Side-chain changes in an antibody Fv designed against the bacterial toxin HicA

The target was the bacterial toxin HicA: MTEKILGQMRREPTNVRFSALLKVCTQYFGEPRRSGTSHAVFKTPWPGDPRVNIQNDNGKAKAYQVRQVLQAIEKLTESQHAR

The starting Fv, numbered sequentially along each chain, was: VH: QVQLVQSGAEVKKPGSSVKVSCKASGGTFRYSTIGWVRQAPGQGLEWVGSVFLSDGATNYARKFQGRVTITADKSSNIAYMELTSLRFEDTAVYYCARMQPSFTPSPGGHTGYYMDVWGQGTTVTVSS VL: QSALTQPPSASGSPGQSVTISCTGTYNDIGGFNSVSWYQQHAGKVPKLMIFEVSRRPSGVPDRFSGSKSGNTASLTVSGLQAEDEADYYCSSGTEKPGYIVFGGGTKLTVL

Structure prediction before any mutation:
């Protein structure tokens, strides 16, 4: 399911629905802490309590946040032990 | 191990162009941002711009806008920086670096970047 | 382009502590928690010492620490050693996504 959304995020970060980005972030980071309907905030497993923040822009996600989520997912992969 | 390896030193005439390459290896780079930083002799670090390898989206520092083009070849994990209309003051070491997002809370949801892996640098000398 | 102000030099004796400041505005340092610090020995490439204000990459000794108050970030080098003699640059994100700025640099001399 989210693999299809990840493909869209890579190909067309300017054309990703907020609801789709929310699904991807929820799968990777767990339940969001929301502040109304305008954005969602996700905890991360990294030291210092960093957060991933995504915003609803008239039903779409902001492209720079789509790219940051892709980088956050890559960072989750890198936080596994190096070979 | 993650490495960035840059193309070799260049000597150029004023008014010409230079294109520096930066090859990423030893890791996964498909969602990586490659930034470019220059340092003129005896001077500090100056951010030039960046490219997101996955889709080629760029950001350029205002000082370089109109003269710099940063591109990416996703299939080979190579980023390129081309600087045109070279001047004597463009003489510098040009570094590439992997820009990692900072995920700390900030107003408006913005996060910054830090540069955790650096290339060895490419010396560009502009000389008549 | 250099929006961040650092003192041009700093010094200390071996074993002492030195603090290097990095001052900006709300739109870079004050409103954002993305300050990083880079060490550069003469003729060498920069090396990341501190990121996200106060975090150290693996392999950086804990005598390097970072903090922020208001619009000023600080790098503190405790237990000063001869090899700490280098140039130090701060950097931060800005209100413009995907953009960063550097400080002018500080030359640290170990007396």
């Amino acid at each position: 399911m989210t693999e299809k959304i990840l493909g869209q995020m890579r190909r067309e970060p300017t054309n990703v629905r907020f609801s789709a980005l929310l699904k991807v972030c929820t799968q990777y980071f767990g339940e969001p802490r929301r502040s109304g309907t305008s954005h969602a905030v996700f905890k991360t497993p990294w030291p210092g309590d960093p957060r991933v923040n995504i915003q609803n822009d008239n039903g779409k996600a902001k492209a720079y946040q789509v790219r940051q989520v892709l980088q956050a997912i890559e960072k989750l992969t890198e936080s596994q032990h190096a070979r | 191990q993650v490495q960035l390896v840059q193309s070799g030193a260049e000597v150029k005439k004023p008014g010409s162009s230079v294109k520096v390459s930066c090859k990423a290896s030893g890791g996964t780079f498909r969602y990586s941002t490659i930034g470019w930083v220059r340092q003129a002799p005896g001077q500090g670090l100056e951010w030039v711009g960046s490219v997101f390898l996955s889709d080629g989206a760029t950001n350029y520092a205002r000082k370089f806008q109109g003269r710099v083009t940063i591109t990416a070849d996703k299939s080979s994990n190579i980023a390129y920086m081309e600087l045109t209309s070279l001047r004597f003051e463009d003489t510098a070491v040009y570094y590439c670096a992997r820009m990692q997002p900072s995920f700390t809370p900030s107003p408006g949801g913005h996060t910054g970047y830090y540069m955790d892996v650096w290339g060895q640098g490419t010396t560009v000398t502009v000389s008549s | 382009q250099s929006a961040l102000t650092q003192p041009p030099s700093a010094s200390g004796s071996p074993g002492q502590s030195v603090t290097i400041s990095c001052t900006g505005t709300y739109n870079d340092i004050g409103g954002f928690n993305s300050v990083s610090w880079y060490q550069q020995h003469a003729g060498k490439v920069p090396k990341l010492m501190i990121f996200e204000v106060s975090r150290r990459p693996s392999g950086v000794p804990d005598r390097f620490s970072g903090s922020k108050s208001g619009n000023t970030a600080s790098l503190t080098v405790s237990g000063l050693q001869a090899e700490d003699e280098a140039d130090y640059y701060c950097s931060s994100g800005t209100e413009k996504p995907g953009y960063i700025v550097f400080g002018g640099g500080t030359k640290l001399t170990v007396l």

All structures and binding effects described here came from computation rather than experiment.

In round 1, the predicted effect of heavy T104I with heavy H110Y was stronger binding. Heavy T104 had only grazed target P50, whereas isoleucine lay against target G48 and P50. Heavy H110 had brushed target Y64, whereas tyrosine rested on target R51 and N53 and hydrogen-bonded through its backbone to target Q68. The larger side chains probably let CDR-H3 cover more of the target, although their contributions could not be separated. Both entered the baseline, the best design so far.

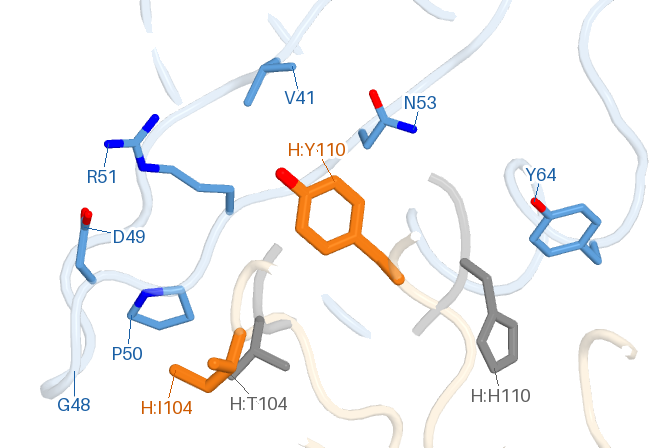
Heavy T104I and H110Y are shown near target G48, P50, R51 and N53, with old side chains gray, new ones orange and target residues blue. The close-ups each come from a single predicted structure, whose polar contacts are dashed; the text goes by what most predictions agree on, which may be fewer bonds.

Carrying heavy F103P and heavy Y110H in round 2, the Fv was predicted to bind far worse than the baseline. Heavy F103 had nestled among target W46, P50, V52, Q68 and A72, with a main-chain hydrogen bond to the backbone of target R51. The variant could not be placed reliably, so its contacts were unknown. Proline lacks both an aromatic ring and a backbone NH, and histidine reversed part of round 1, so either change could have contributed. Neither was kept.

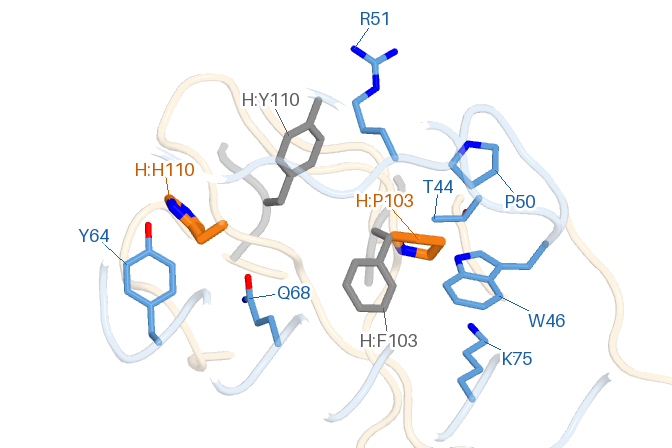
Heavy F103P and Y110H are shown with target W46, P50, R51 and Q68.

The round 3 variant, heavy F52K with heavy F103Y, was predicted to be much less able to bind and was discarded. Heavy F52 had lain against target R67 and Q71. No dependable binding geometry emerged, but lysine might have been repelled by target R67, and the tyrosine hydroxyl might have fitted poorly in the largely nonpolar site around heavy 103.

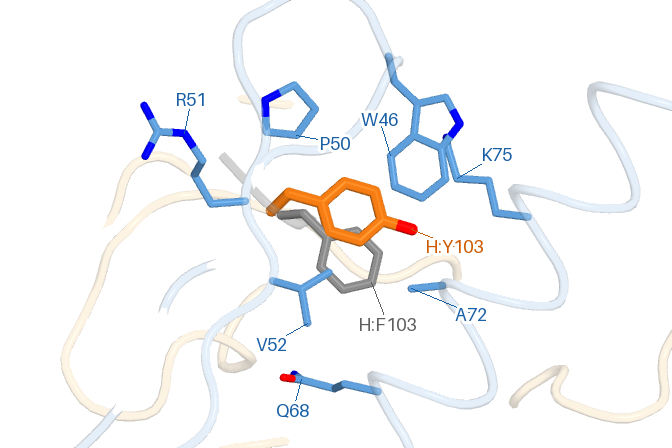
Heavy F103Y is overlaid on the baseline pose beside target W46, P50, V52 and A72.

In round 4, the expected effect of heavy F52Y with heavy F103V was much weaker binding, and the baseline stood. The modelled complex was too uncertain to read. Valine probably could not fill the space between target W46 and A72 as phenylalanine had, although a hydroxyl added near target R67 and Q71 may also have carried a cost.

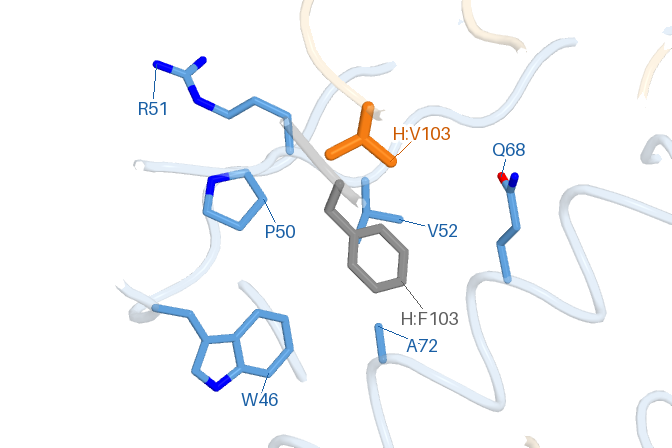
Heavy F103V is shown among target W46, P50, V52 and A72.

With heavy Y31S and heavy F103V in round 5, the Fv was computed to bind far worse, and the pair was dropped. Heavy Y31 had leaned on target R10, L70 and E74, so two contacting rings were removed together. The variant had no reliable placement. The recurrence of heavy F103V cast suspicion on it without establishing the effect of serine.

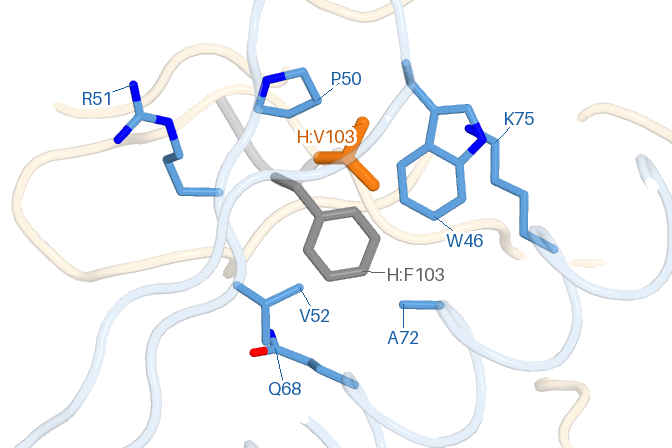
Heavy F103V is shown with target W46, R51, Q68 and K75.

In round 6, heavy F103L with heavy Y114F was predicted to leave the Fv far less able to bind, and neither was retained. The new contacts could not be assigned. Because heavy Y114 had made no persistent target contact, loss of the flat ring beside target W46 seemed the likelier cause, though heavy Y114F could have altered the support of the loop.

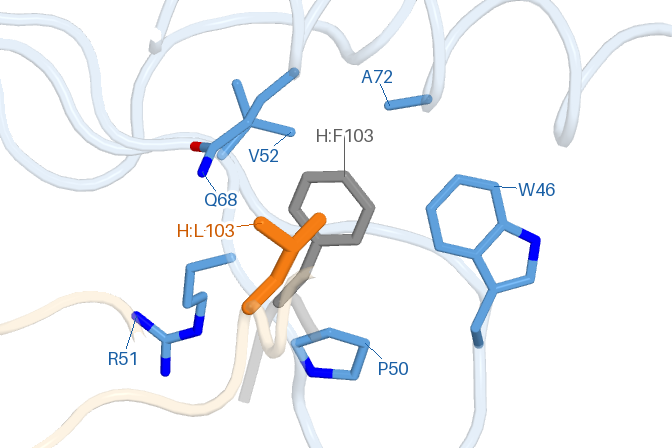
Heavy F103L is shown among target W46, P50, V52 and A72.

The computed effect of heavy F103E with light P97M in round 7 was a large loss of binding, so the baseline was unchanged. Light P97 had rested on target Y64. No trustworthy pose was obtained, but burying a glutamate among nonpolar target residues would be expected to be costly, and removing proline might have loosened CDR-L3.

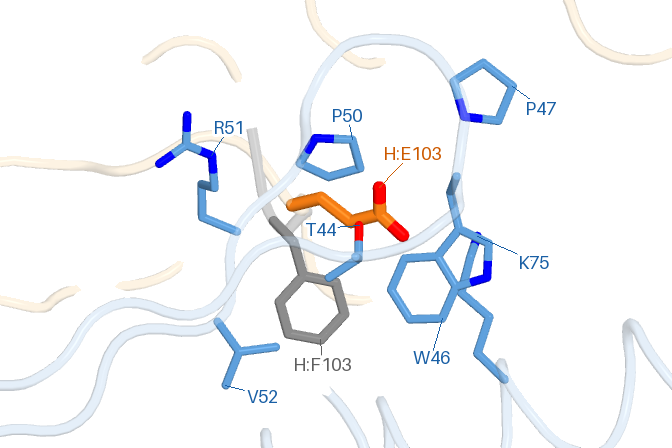
Heavy F103E is overlaid on the baseline pose near target W46, P50, R51 and V52.

Carrying heavy F52I and heavy F103L in round 8, the Fv was predicted to bind far worse and was set aside. The ring against target R67 and Q71 and the ring beside target W46 both became branched aliphatic groups. The bound arrangement was unresolved, but the result suggested that hydrophobicity alone was insufficient at one or both positions.

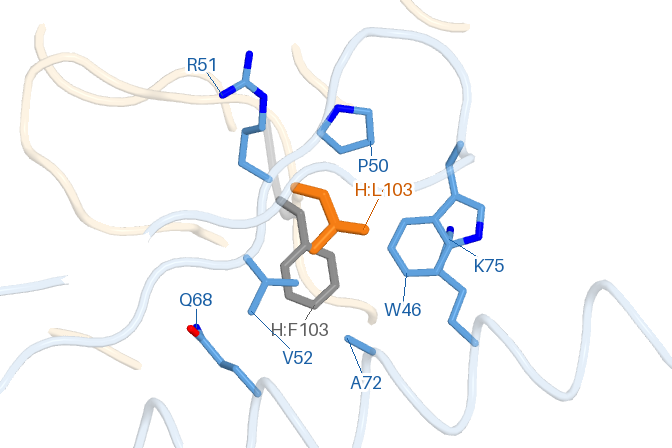
Heavy F103L is overlaid on the baseline pose with target W46, V52, Q68 and A72.

The heavy D55H variant of round 9 was computed to be much less able to bind and was rejected. Aspartate had lain against target R67 and formed a salt bridge with it. Histidine could not be positioned with confidence, but this single change pointed to a need for the negative charge.

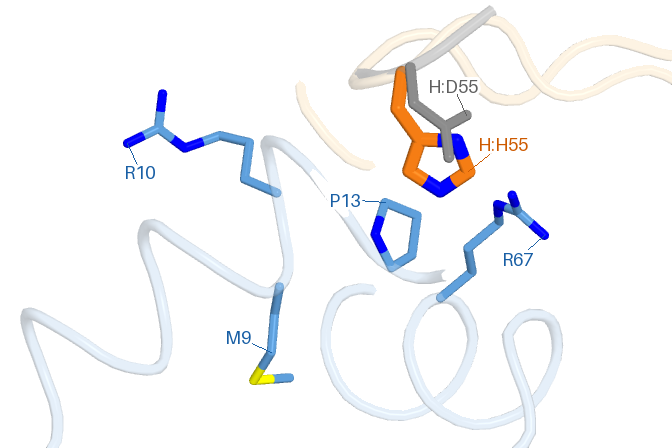
Heavy D55H is overlaid on the baseline pose near target R10, P13 and R67.

In round 10, the expected effect of heavy Y31R was weaker binding. Arginine formed a salt bridge with target E74, and hydrogen bonds appeared from heavy T28 to target E74 and from heavy S54 to the backbone of target R10. However, it gave up tyrosine's contact with target L70 and pressed a positive charge against target R10. Repulsion and lost nonpolar contact apparently outweighed the new polar bonds, and the change was not kept.

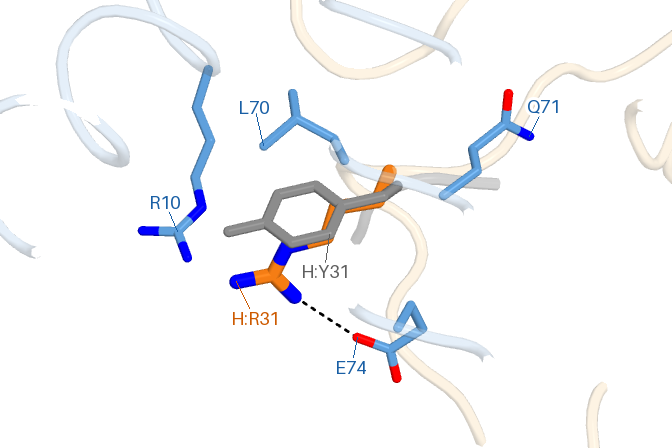
Heavy Y31R is shown with target R10, L70, Q71 and E74.

Carrying heavy Y31V in round 11, the Fv was predicted to bind far better than the baseline. Valine kept the contacts with target L70 and E74, no longer leaned on target R10, and engaged target Q71 through both packing and a hydrogen bond from its own backbone. Heavy S54 again bonded to the backbone of target R10. A compact, uncharged side chain probably let CDR-H1 settle against the target helix. The change joined the baseline.

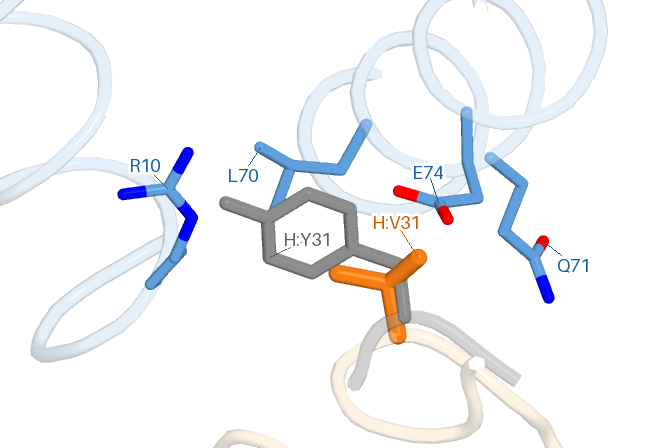
Heavy Y31V is shown with target R10, L70, Q71 and E74.

In round 12, heavy M99Q with heavy Y113T was predicted to leave the Fv better able to bind, and both were carried forward. Glutamine, like methionine, only skimmed target Q71, while threonine lost tyrosine's marginal contacts with target Q68 and Q71. Heavy F103 gained packing against target R51, perhaps through a small shift of the loop, but the contacts at the changed positions did not explain the gain.

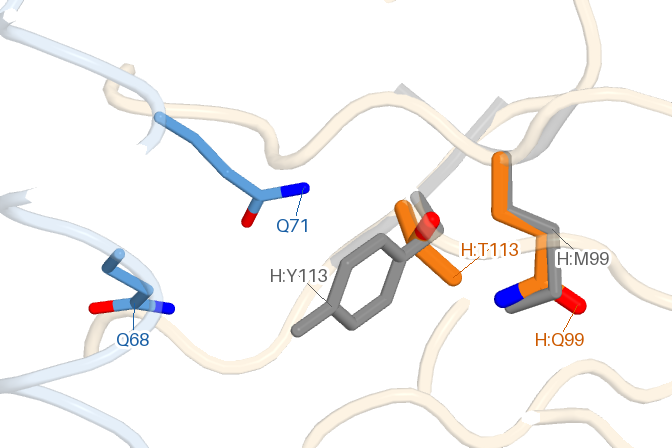
Heavy M99Q and Y113T are shown with target Q68 and Q71.

In round 13, the predicted effect of heavy D55Y was much weaker binding. Tyrosine kept aspartate's contact with target P13 and reached target R11, but the salt bridge to target R67 disappeared, as did the bond from heavy S54 to the target R10 backbone. Together with round 9, this suggested that a ring could not replace the charge pair. Aspartate was retained.

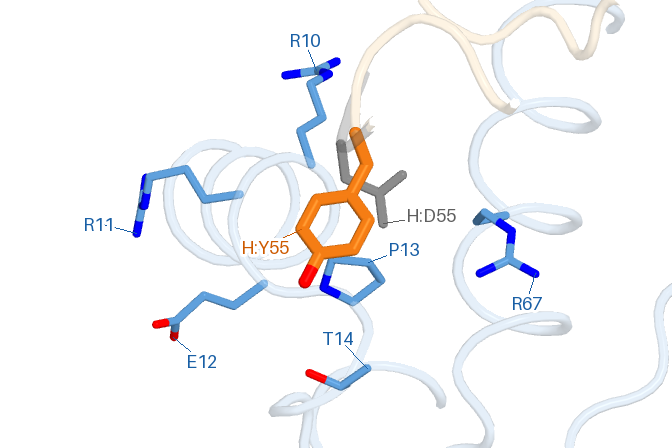
Heavy D55Y is shown near target R10, R11, P13 and R67.

With heavy I104G and heavy Y110N in round 14, the Fv was computed to bind worse than the baseline. Glycine only brushed target P50, where isoleucine had covered target G48 and P50. Asparagine preserved the main-chain bond to target Q68 and added a hydrogen bond to the backbone of target R51, but lost the packing on target R51 and N53. Heavy P105 also came away from target R51. The added bond apparently did not repay the lost packing, and both changes were dropped.

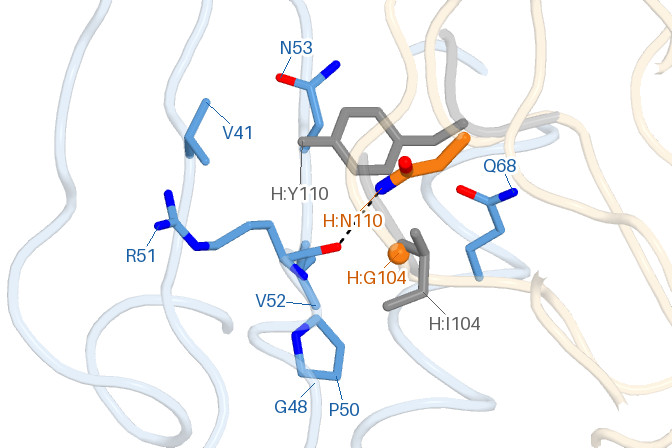
Heavy I104G and Y110N are shown with target G48, P50, R51, N53 and Q68.

The heavy F103G variant of round 15 was predicted to be far less able to bind and was not adopted. Phenylalanine's broad contacts and its backbone bond to target R51 gave way to a faint touch on target P50. Heavy Y110 also lost its packing on target R51 and N53, and heavy T111 its packing on target Y64. This isolated change suggested that the ring both filled its own site and held the surrounding loop in place.

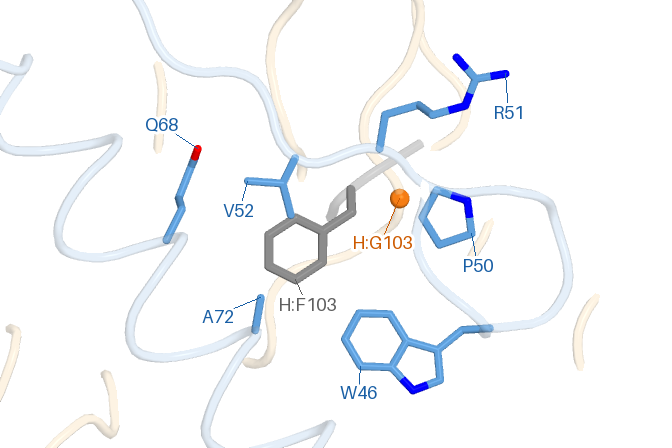
Heavy F103G is shown among target W46, P50, R51, V52, Q68 and A72.

The best design overall carried heavy Y31V, M99Q, T104I, H110Y and Y113T. Its interface was modelled with confidence, and it was predicted to bind far better than the starting Fv.

Its sequence was: VH: QVQLVQSGAEVKKPGSSVKVSCKASGGTFRVSTIGWVRQAPGQGLEWVGSVFLSDGATNYARKFQGRVTITADKSSNIAYMELTSLRFEDTAVYYCARQQPSFIPSPGGYTGTYMDVWGQGTTVTVSS VL: QSALTQPPSASGSPGQSVTISCTGTYNDIGGFNSVSWYQQHAGKVPKLMIFEVSRRPSGVPDRFSGSKSGNTASLTVSGLQAEDEADYYCSSGTEKPGYIVFGGGTKLTVL

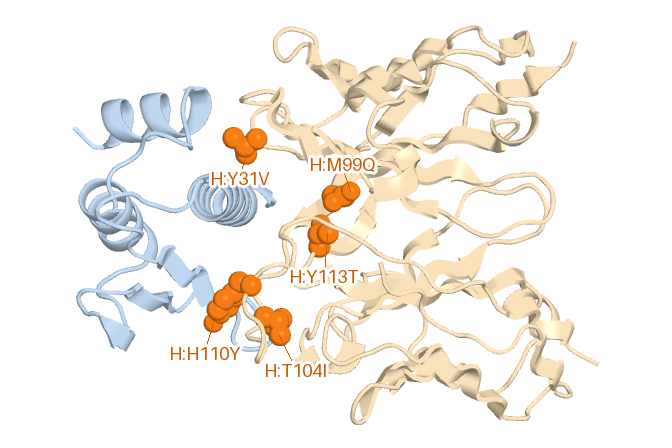
The whole final complex is shown with the target pale blue, the Fv pale orange and the side chains that differ from the start as orange spheres.

Overall, the predictions favored phenylalanine at heavy 103, seated among target W46, P50, V52 and A72, and aspartate at heavy 55, paired with target R67. They also favored a compact nonpolar residue at heavy 31, against target L70, Q71 and E74. Isoleucine at heavy 104 with tyrosine at heavy 110 suited the surface from target G48 to N53, and glutamine at heavy 99 with threonine at heavy 113 helped for unclear reasons, each supported only as a pair. Heavy F52 on target R67, L70 and Q71 and light P97 on target Y64 remained in the interface, but were changed only alongside heavy F103, so their own requirements were unresolved. The predictions argued against replacing the heavy 103 ring, removing the heavy 55 charge, placing a positive charge at heavy 31 beside target R10, or shrinking heavy 104 and 110 together.